Researcher: The target is the thiamine biosynthesis protein ThiS from Natranaerobiales: MKLKINGEIKEVHQSITVNKLLEDLQVKPEGKIIVINQEILQKDNWEEYQLCENDEIEIITMVGGG

The starting antibody Fv is: VH: QVQLQESGPGLVKPSETLSLTCTVSGGSIDGFERYWGWIRQPPGKGLEWIGSISDSGSTYYNPSLKSRVTISVDTSKNQFSLKMNSMTAADTAVYYCARLLWIADDDTGEPLGPILFYWGQGTLVTVSS VL: QSALTQPPSVSGAPGQRVAISCTGSSANIIRESGVHWYQQLPRTAPKLLIYGNTKRRSGVPDRFSGSQSGTSASLVITGLQPEDEADYFCQSYDTSTGSIVFGTGTKVTVL

Folding the sequences together gives this model.
Amino acid sequence: MKLKINGEIKEVHQSITVNKLLEDLQVKPEGKIIVINQEILQKDNWEEYQLCENDEIEIITMVGGG
Amino acid sequence: QVQLQESGPGLVKPSETLSLTCTVSGGSIDGFERYWGWIRQPPGKGLEWIGSISDSGSTYYNPSLKSRVTISVDTSKNQFSLKMNSMTAADTAVYYCARLLWIADDDTGEPLGPILFYWGQGTLVTVSS
Amino acid sequence: QSALTQPPSVSGAPGQRVAISCTGSSANIIRESGVHWYQQLPRTAPKLLIYGNTKRRSGVPDRFSGSQSGTSASLVITGLQPEDEADYFCQSYDTSTGSIVFGTGTKVTVL
Repeated sequence: MKLKINGEIKEVHQSITVNKLLEDLQVKPEGKIIVINQEILQKDNWEEYQLCENDEIEIITMVGGG
Repeated sequence: QVQLQESGPGLVKPSETLSLTCTVSGGSIDGFERYWGWIRQPPGKGLEWIGSISDSGSTYYNPSLKSRVTISVDTSKNQFSLKMNSMTAADTAVYYCARLLWIADDDTGEPLGPILFYWGQGTLVTVSS
Repeated sequence: QSALTQPPSVSGAPGQRVAISCTGSSANIIRESGVHWYQQLPRTAPKLLIYGNTKRRSGVPDRFSGSQSGTSASLVITGLQPEDEADYFCQSYDTSTGSIVFGTGTKVTVL
């Protein structure tokens, strides 16, 4: 399936979770905010939230992460 | 979905104190690096930041308003509040609450400042006799 | 009240390009902090459009882009659409006063 991640279209495994996506992108989860279709996804839900075709994801770095 | 909703009186008499509350739903006000702010906009004019507060209670105020502004958090009600003393006609405005994020550059880690990520719908406060 | 100056208005026909400047009065604002942009449709709250100088919020069309150089920043709208008619505000952070600062605002009119 196709996702838009930080403005770039990428093909990923169907029904990939946010945790798995971050692992595949080699993004450190500390100090990050994940936005899906304009809405912040709470960190407690990253493991279970399954992404859908054409979801728009932003990975935002916060000051003092970690 | 996180939502912010302002509540309080729409009419305030000159010299009196404005008291507004922002209720947060769809998420907790308390949490890692969660900042909350108040912004106002006089009718037909620009935006003015009033102040902000962290979940730890650290407060930050616009220097031009600091002497008459207090922002506080009530985590048990999932709310934060604005008090503004000595209201005048010049304080007539739409008042917004917002969630702030302090962001950094992904590559360098350099601070890029705060963004106002979620906004309430706004509430008009008129100062009139 | 820090000086982030924007033109009061800009206009363009549908499909054209418009640019909105945001100019800071000192290095403590744009040069030392990022610039962020908000769209405000009539009688609605502002909505975050661009953050960190160049990054689009999800759901914002690719025709919106931001840039920063020195003490100035720019929001560009290509392929102008009727729904882009709104007020646009830049915002930065003044490191010398610890203040969130908004630009003077720009009304975009679609002809």

With each chain numbered sequentially, how does it sit?

Modeller: These structures and binding effects are computed, and would need experiments to confirm them. CDR-H3 runs along target I60 to V63, pairing backbone to backbone, while VH F117 and Y118 cover target I40. VL residues in and around CDR-L2 meet a polar patch at target Q38, E56 and E58.

Researcher: The first candidate has VL Y51D and R57M. Y51 hydrogen-bonds to target E58 and lies against I60; R57 bonds to the Q38 backbone.

Modeller: The pair is expected to reduce affinity greatly, and no reliable pose emerges. Aspartate may repel target E58, and methionine cannot replace arginine's hydrogen bond.

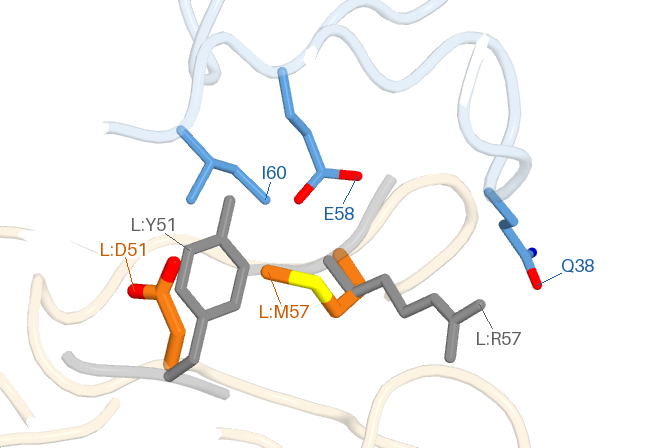
VL Y51D and R57M overlaid on the parent pose near target Q38, E58 and I60, with old side chains gray, new ones orange and target residues blue. The close-ups each come from a single predicted structure, whose polar contacts are dashed; only those that persist from model to model count as bonds in the text.

Researcher: What about VH I103Y with VL R57Y? I103 rests on target I60, and R57 has its bond to Q38.

Modeller: A large drop in affinity is expected, with the binding mode uncertain. The rings may fit poorly where isoleucine and flexible arginine sit, though either could be responsible.

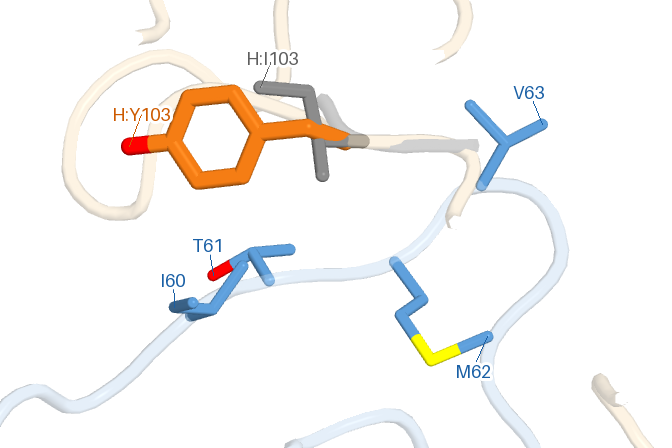
VH I103Y overlaid on the parent pose beside target I60 to V63.

Researcher: And VH L101I with Y118F? L101 grazes target I40, while Y118 lies against it and hydrogen-bonds to its backbone and to E39.

Modeller: These are expected to reduce affinity sharply. I101 reaches target I33 and F118 stays on I40, but the tyrosine's hydrogen bonds disappear, as does VL R57's bond to Q38. The missing hydroxyl is a plausible cause.

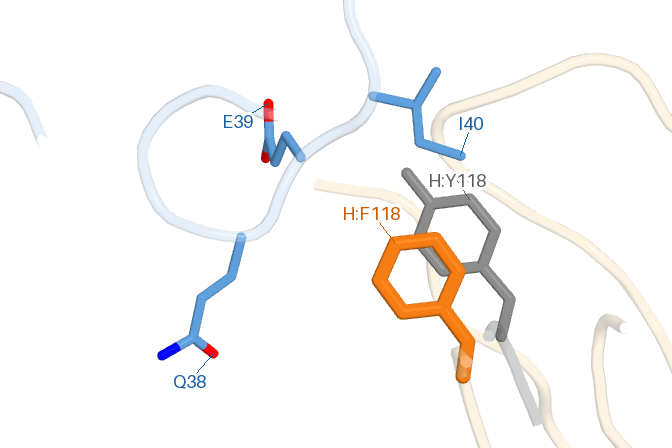
VH Y118F with target Q38, E39 and I40.

Researcher: Next come VH I103V and VL S58H. I103 contacts target I60; S58 nestles among N37, Q38, E56 and E58, bonding through side chain and backbone.

Modeller: Expected affinity falls steeply. Valine only brushes target I60. Histidine bonds to Q38 and E56, and VL R57 trades its Q38 bond for an E58 salt bridge, but VL Y51 loses E58. The bulkier residue probably disturbs a network that serine fits.

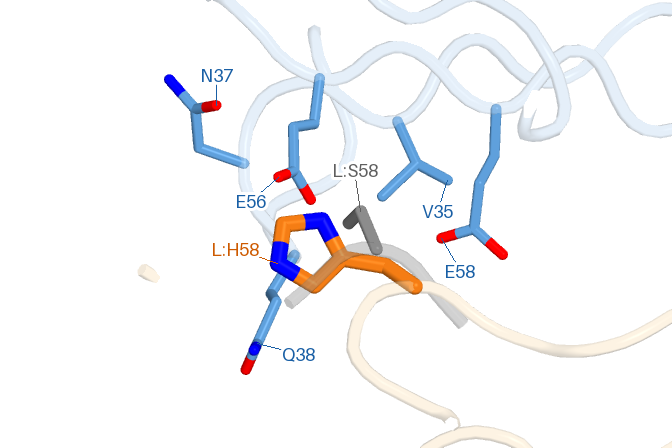
VL S58H among target V35, N37, Q38, E56 and E58.

Researcher: How about VH D105K, where aspartate skims target T61, with VL R57H, at the Q38 bond?

Modeller: That is expected to reduce affinity substantially, leaving no dependable pose. Histidine may be too short to reach Q38, although the charge reversal could also matter.

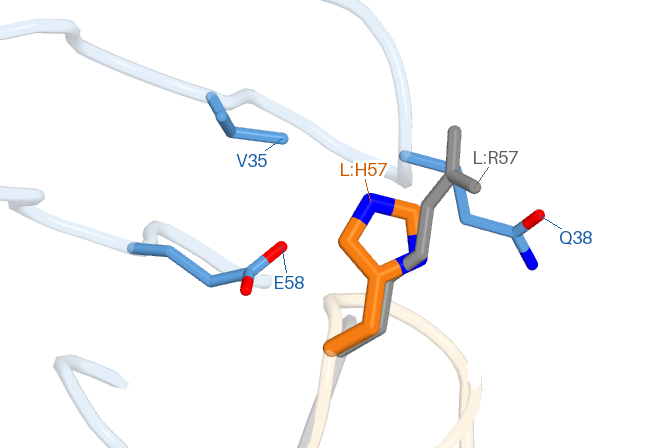
VL R57H overlaid on the parent pose near target V35, Q38 and E58.

Researcher: Take VH A104D and F117L. A104 pairs with the target T61 backbone and touches V63; F117 covers V35 and I40.

Modeller: Much lower affinity is expected, and the complex cannot be placed with confidence. Leucine probably covers that hydrophobic patch less well, while aspartate brings charge beside nonpolar V63.

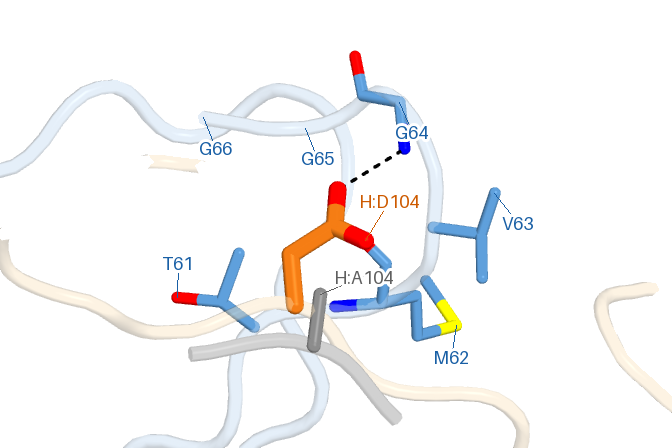
VH A104D beside target T61 to G66.

Researcher: What of VH R34Y and I103K? R34 hydrogen-bonds to target Q42, and I103 sits on I60.

Modeller: They are expected to reduce affinity heavily, with no trustworthy pose. Lysine's charge would suit I60 poorly, but the effect of replacing R34 cannot be separated out.

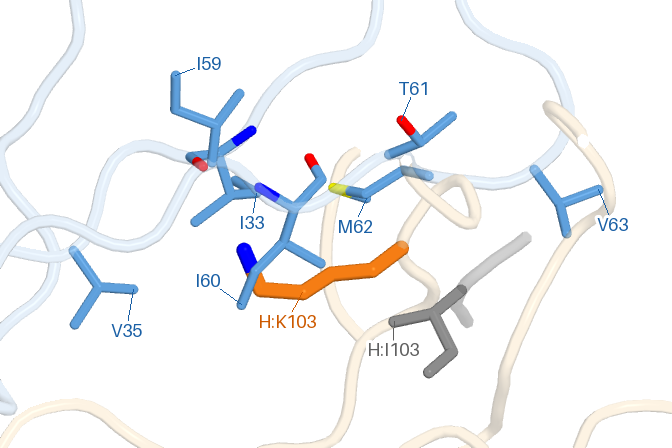
VH I103K overlaid on the parent pose near target I33, V35 and I59 to V63.

Researcher: Now VH D30Y and W102Y. D30 has no stable target contact, and W102 pairs with the V63 backbone.

Modeller: This candidate is expected to enhance affinity and becomes the parent sequence. Y102 keeps the backbone bond, Y30 makes no lasting contact, and VL S58 loses its packing against Q38. The contacts do not explain the gain.

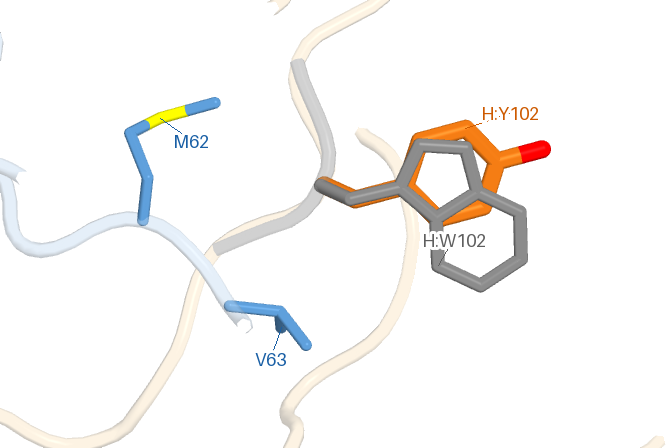
VH W102Y beside target M62 and V63.

Researcher: On that parent, what do VH F32Y and Y118M do? F32 touches target G66, and Y118 holds E39 and I40.

Modeller: They are expected to reduce affinity. Y32 only grazes target G31, M118 has no steady contact, and VH L101 leaves I40. VL R57 again swaps Q38 for E58. As with Y118F, losing tyrosine's hydrogen bonds probably contributes.

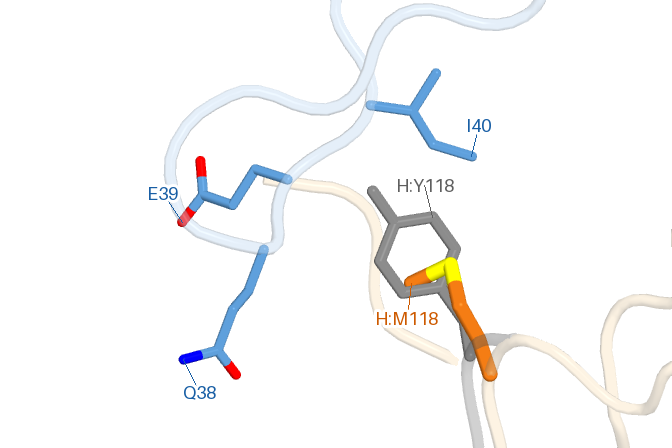
VH Y118M with target Q38, E39 and I40.

Researcher: And VH G26P with P111G? G26 has no regular target contact; P111 leans on V63.

Modeller: Affinity is expected to stay about the same, so the parent stands. P26 makes no steady contact and G111 just brushes V63, suggesting that the proline's packing is dispensable.

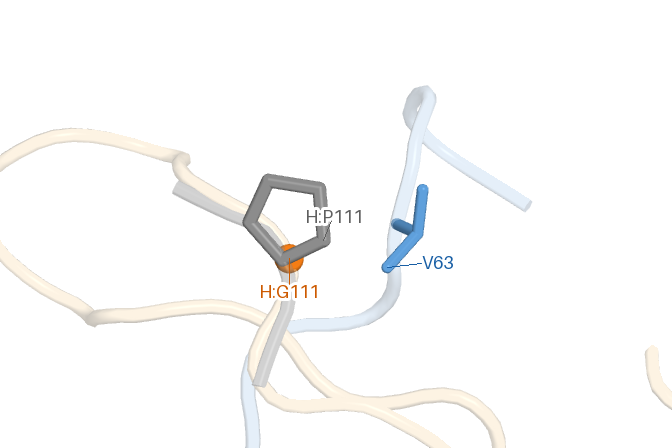
VH P111G near target V63.

Researcher: Consider VL R56N and G98D. R56 lightly touches target E58, while G98 makes no stable contact.

Modeller: Together they are expected to enhance affinity, and both enter the parent sequence. N56 still only skims E58 and D98 has no steady partner, so the contacts offer no clear reason.

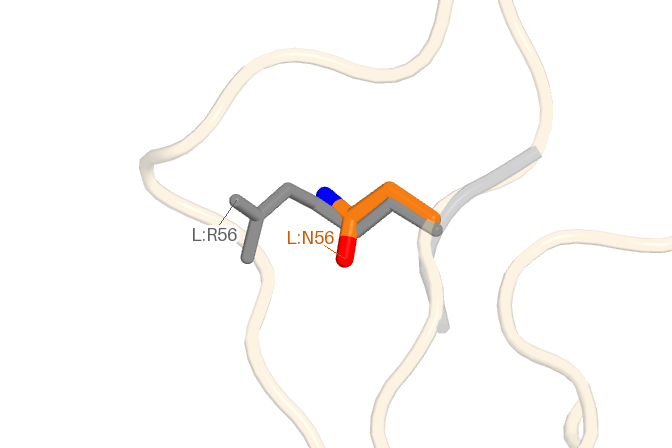
VL R56N, with no target residue near enough to draw.

Researcher: What about VH R99K and L101R? R99 grazes target I40, and L101 rests on M62.

Modeller: Expected affinity drops greatly, and no convincing pose remains. Arginine at 101 would bring charge into a hydrophobic patch, which seems the likelier problem.

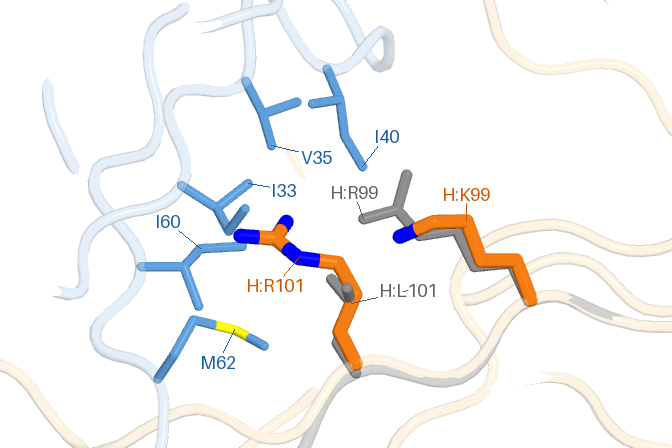
VH L101R and R99K overlaid on the parent pose near target I33, V35, I40, I60 and M62.

Researcher: Then VH I29R and R99T? I29 has no lasting target contact, and R99 has only that touch on I40.

Modeller: This pair is expected to enhance affinity and is carried forward. R29 skims target Q42 and K43, and T99 makes no steady contact. However, VH Y30 now lies on target I33 and I40, and VH F32 gains G31. The benefit may be indirect, with CDR-H1 settling closer.

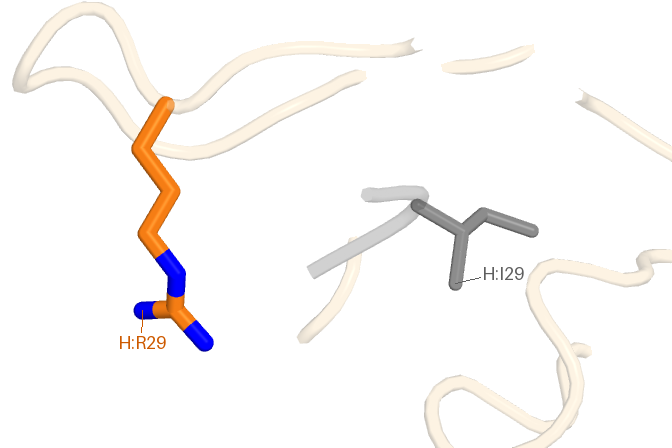
VH I29R with the earlier binder overlaid on the new pose, and no target residue near enough to draw.

Researcher: How do VH Y30H and VL R57G fare? Y30 covers target I33 and I40; R57 bonds to the Q38 backbone.

Modeller: They are expected to reduce affinity considerably. Histidine keeps both contacts, but glycine makes none that last. VL S58 loses a backbone bond to Q38 and its packing on E56, and VL Y51 no longer packs against E58. Arginine may support this whole network.

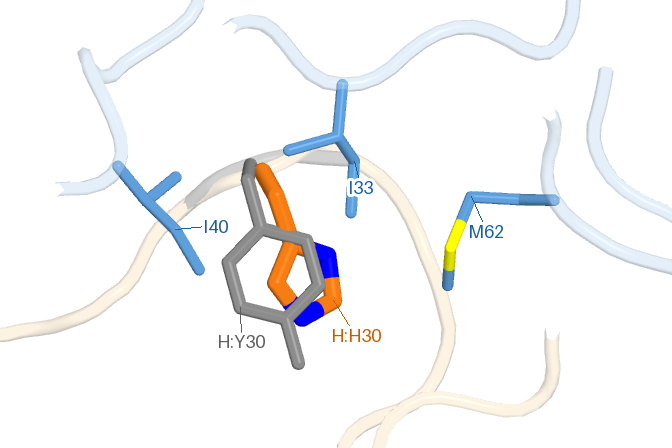
VH Y30H against target I33, I40 and M62.

Researcher: And VH R29K with A104D? R29 brushes target Q42 and K43, and A104 pairs with the T61 backbone.

Modeller: A large loss of affinity is expected. K29 remains peripheral. D104 keeps the pairing, touches target T61 and V63, and bonds to the G64 backbone, yet VH F32 loses K32 and VH L101 loses I40. Both candidates with A104D fare poorly, perhaps because the new bond cannot repay partly burying a charge.

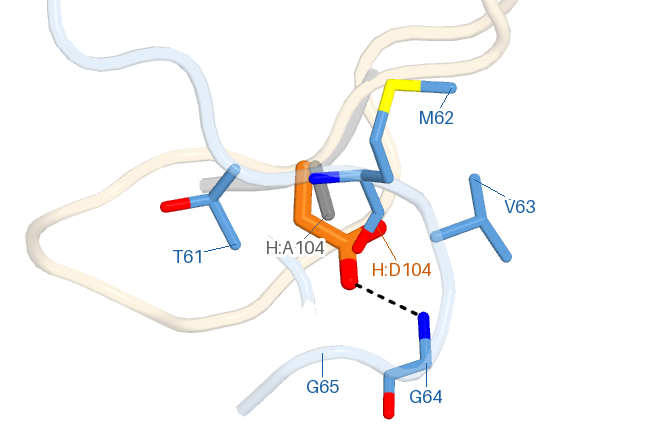
VH A104D beside target T61 to G65.

Researcher: What about VH F32S and VL S58T? F32 now spans target G31 to I33, M62, G65 and G66, while S58 bonds to Q38 and E58.

Modeller: These are expected to reduce affinity strongly. S32 merely grazes target G64, and VH L101 leaves I40. T58 packs closely and still bonds to the Q38 backbone, but loses serine's other hydrogen bonds. Both the missing ring and threonine's extra methyl could contribute.

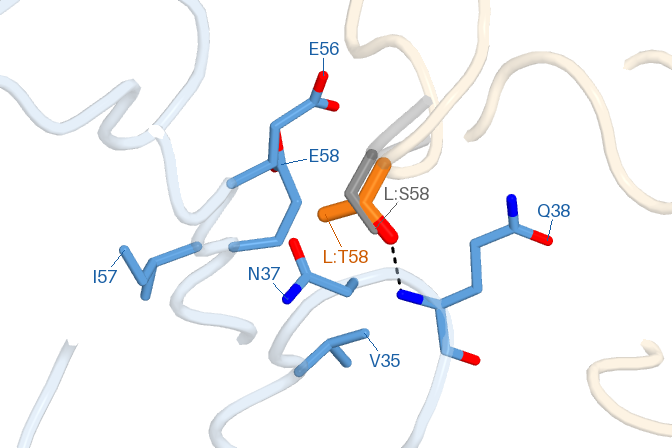
VL S58T among target V35, N37, Q38 and E56 to E58.

Researcher: Which design is best overall?

Modeller: The one carrying VH I29R, D30Y, R99T and W102Y with VL R56N and G98D. It has a confidently modelled interface and is expected to enhance affinity greatly over the start.

Its sequence is: VH: QVQLQESGPGLVKPSETLSLTCTVSGGSRYGFERYWGWIRQPPGKGLEWIGSISDSGSTYYNPSLKSRVTISVDTSKNQFSLKMNSMTAADTAVYYCATLLYIADDDTGEPLGPILFYWGQGTLVTVSS VL: QSALTQPPSVSGAPGQRVAISCTGSSANIIRESGVHWYQQLPRTAPKLLIYGNTKNRSGVPDRFSGSQSGTSASLVITGLQPEDEADYFCQSYDTSTDSIVFGTGTKVTVL

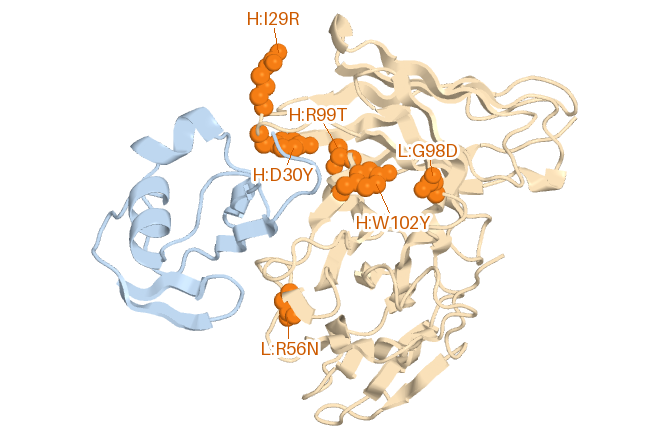
The final complex, with the target pale blue, the binder pale orange and side chains that differ from the start as orange spheres.

Researcher: So what does this target want from a binder?

Modeller: The predictions favor hydrophobic cover over target I33, V35, I40, I60 and M62, supplied by aromatic VH Y30, F32 and F117 and aliphatic L101 and I103. They favor backbone pairing with target T61 and V63, through a small VH A104 and an aromatic at 102. The polar patch suits precise hydrogen bonding: VH Y118 to target E39 and the I40 backbone, VL Y51 to E58, long VL R57 to Q38, and small VL S58 to both Q38 and E58.

They disfavor charge at VH 101, 103 or 104, added bulk at VL 58, and replacing VL R57 or VH Y118. The gains come from changing peripheral positions while keeping those anchors. Since substitutions come in pairs, each position's individual role remains an inference.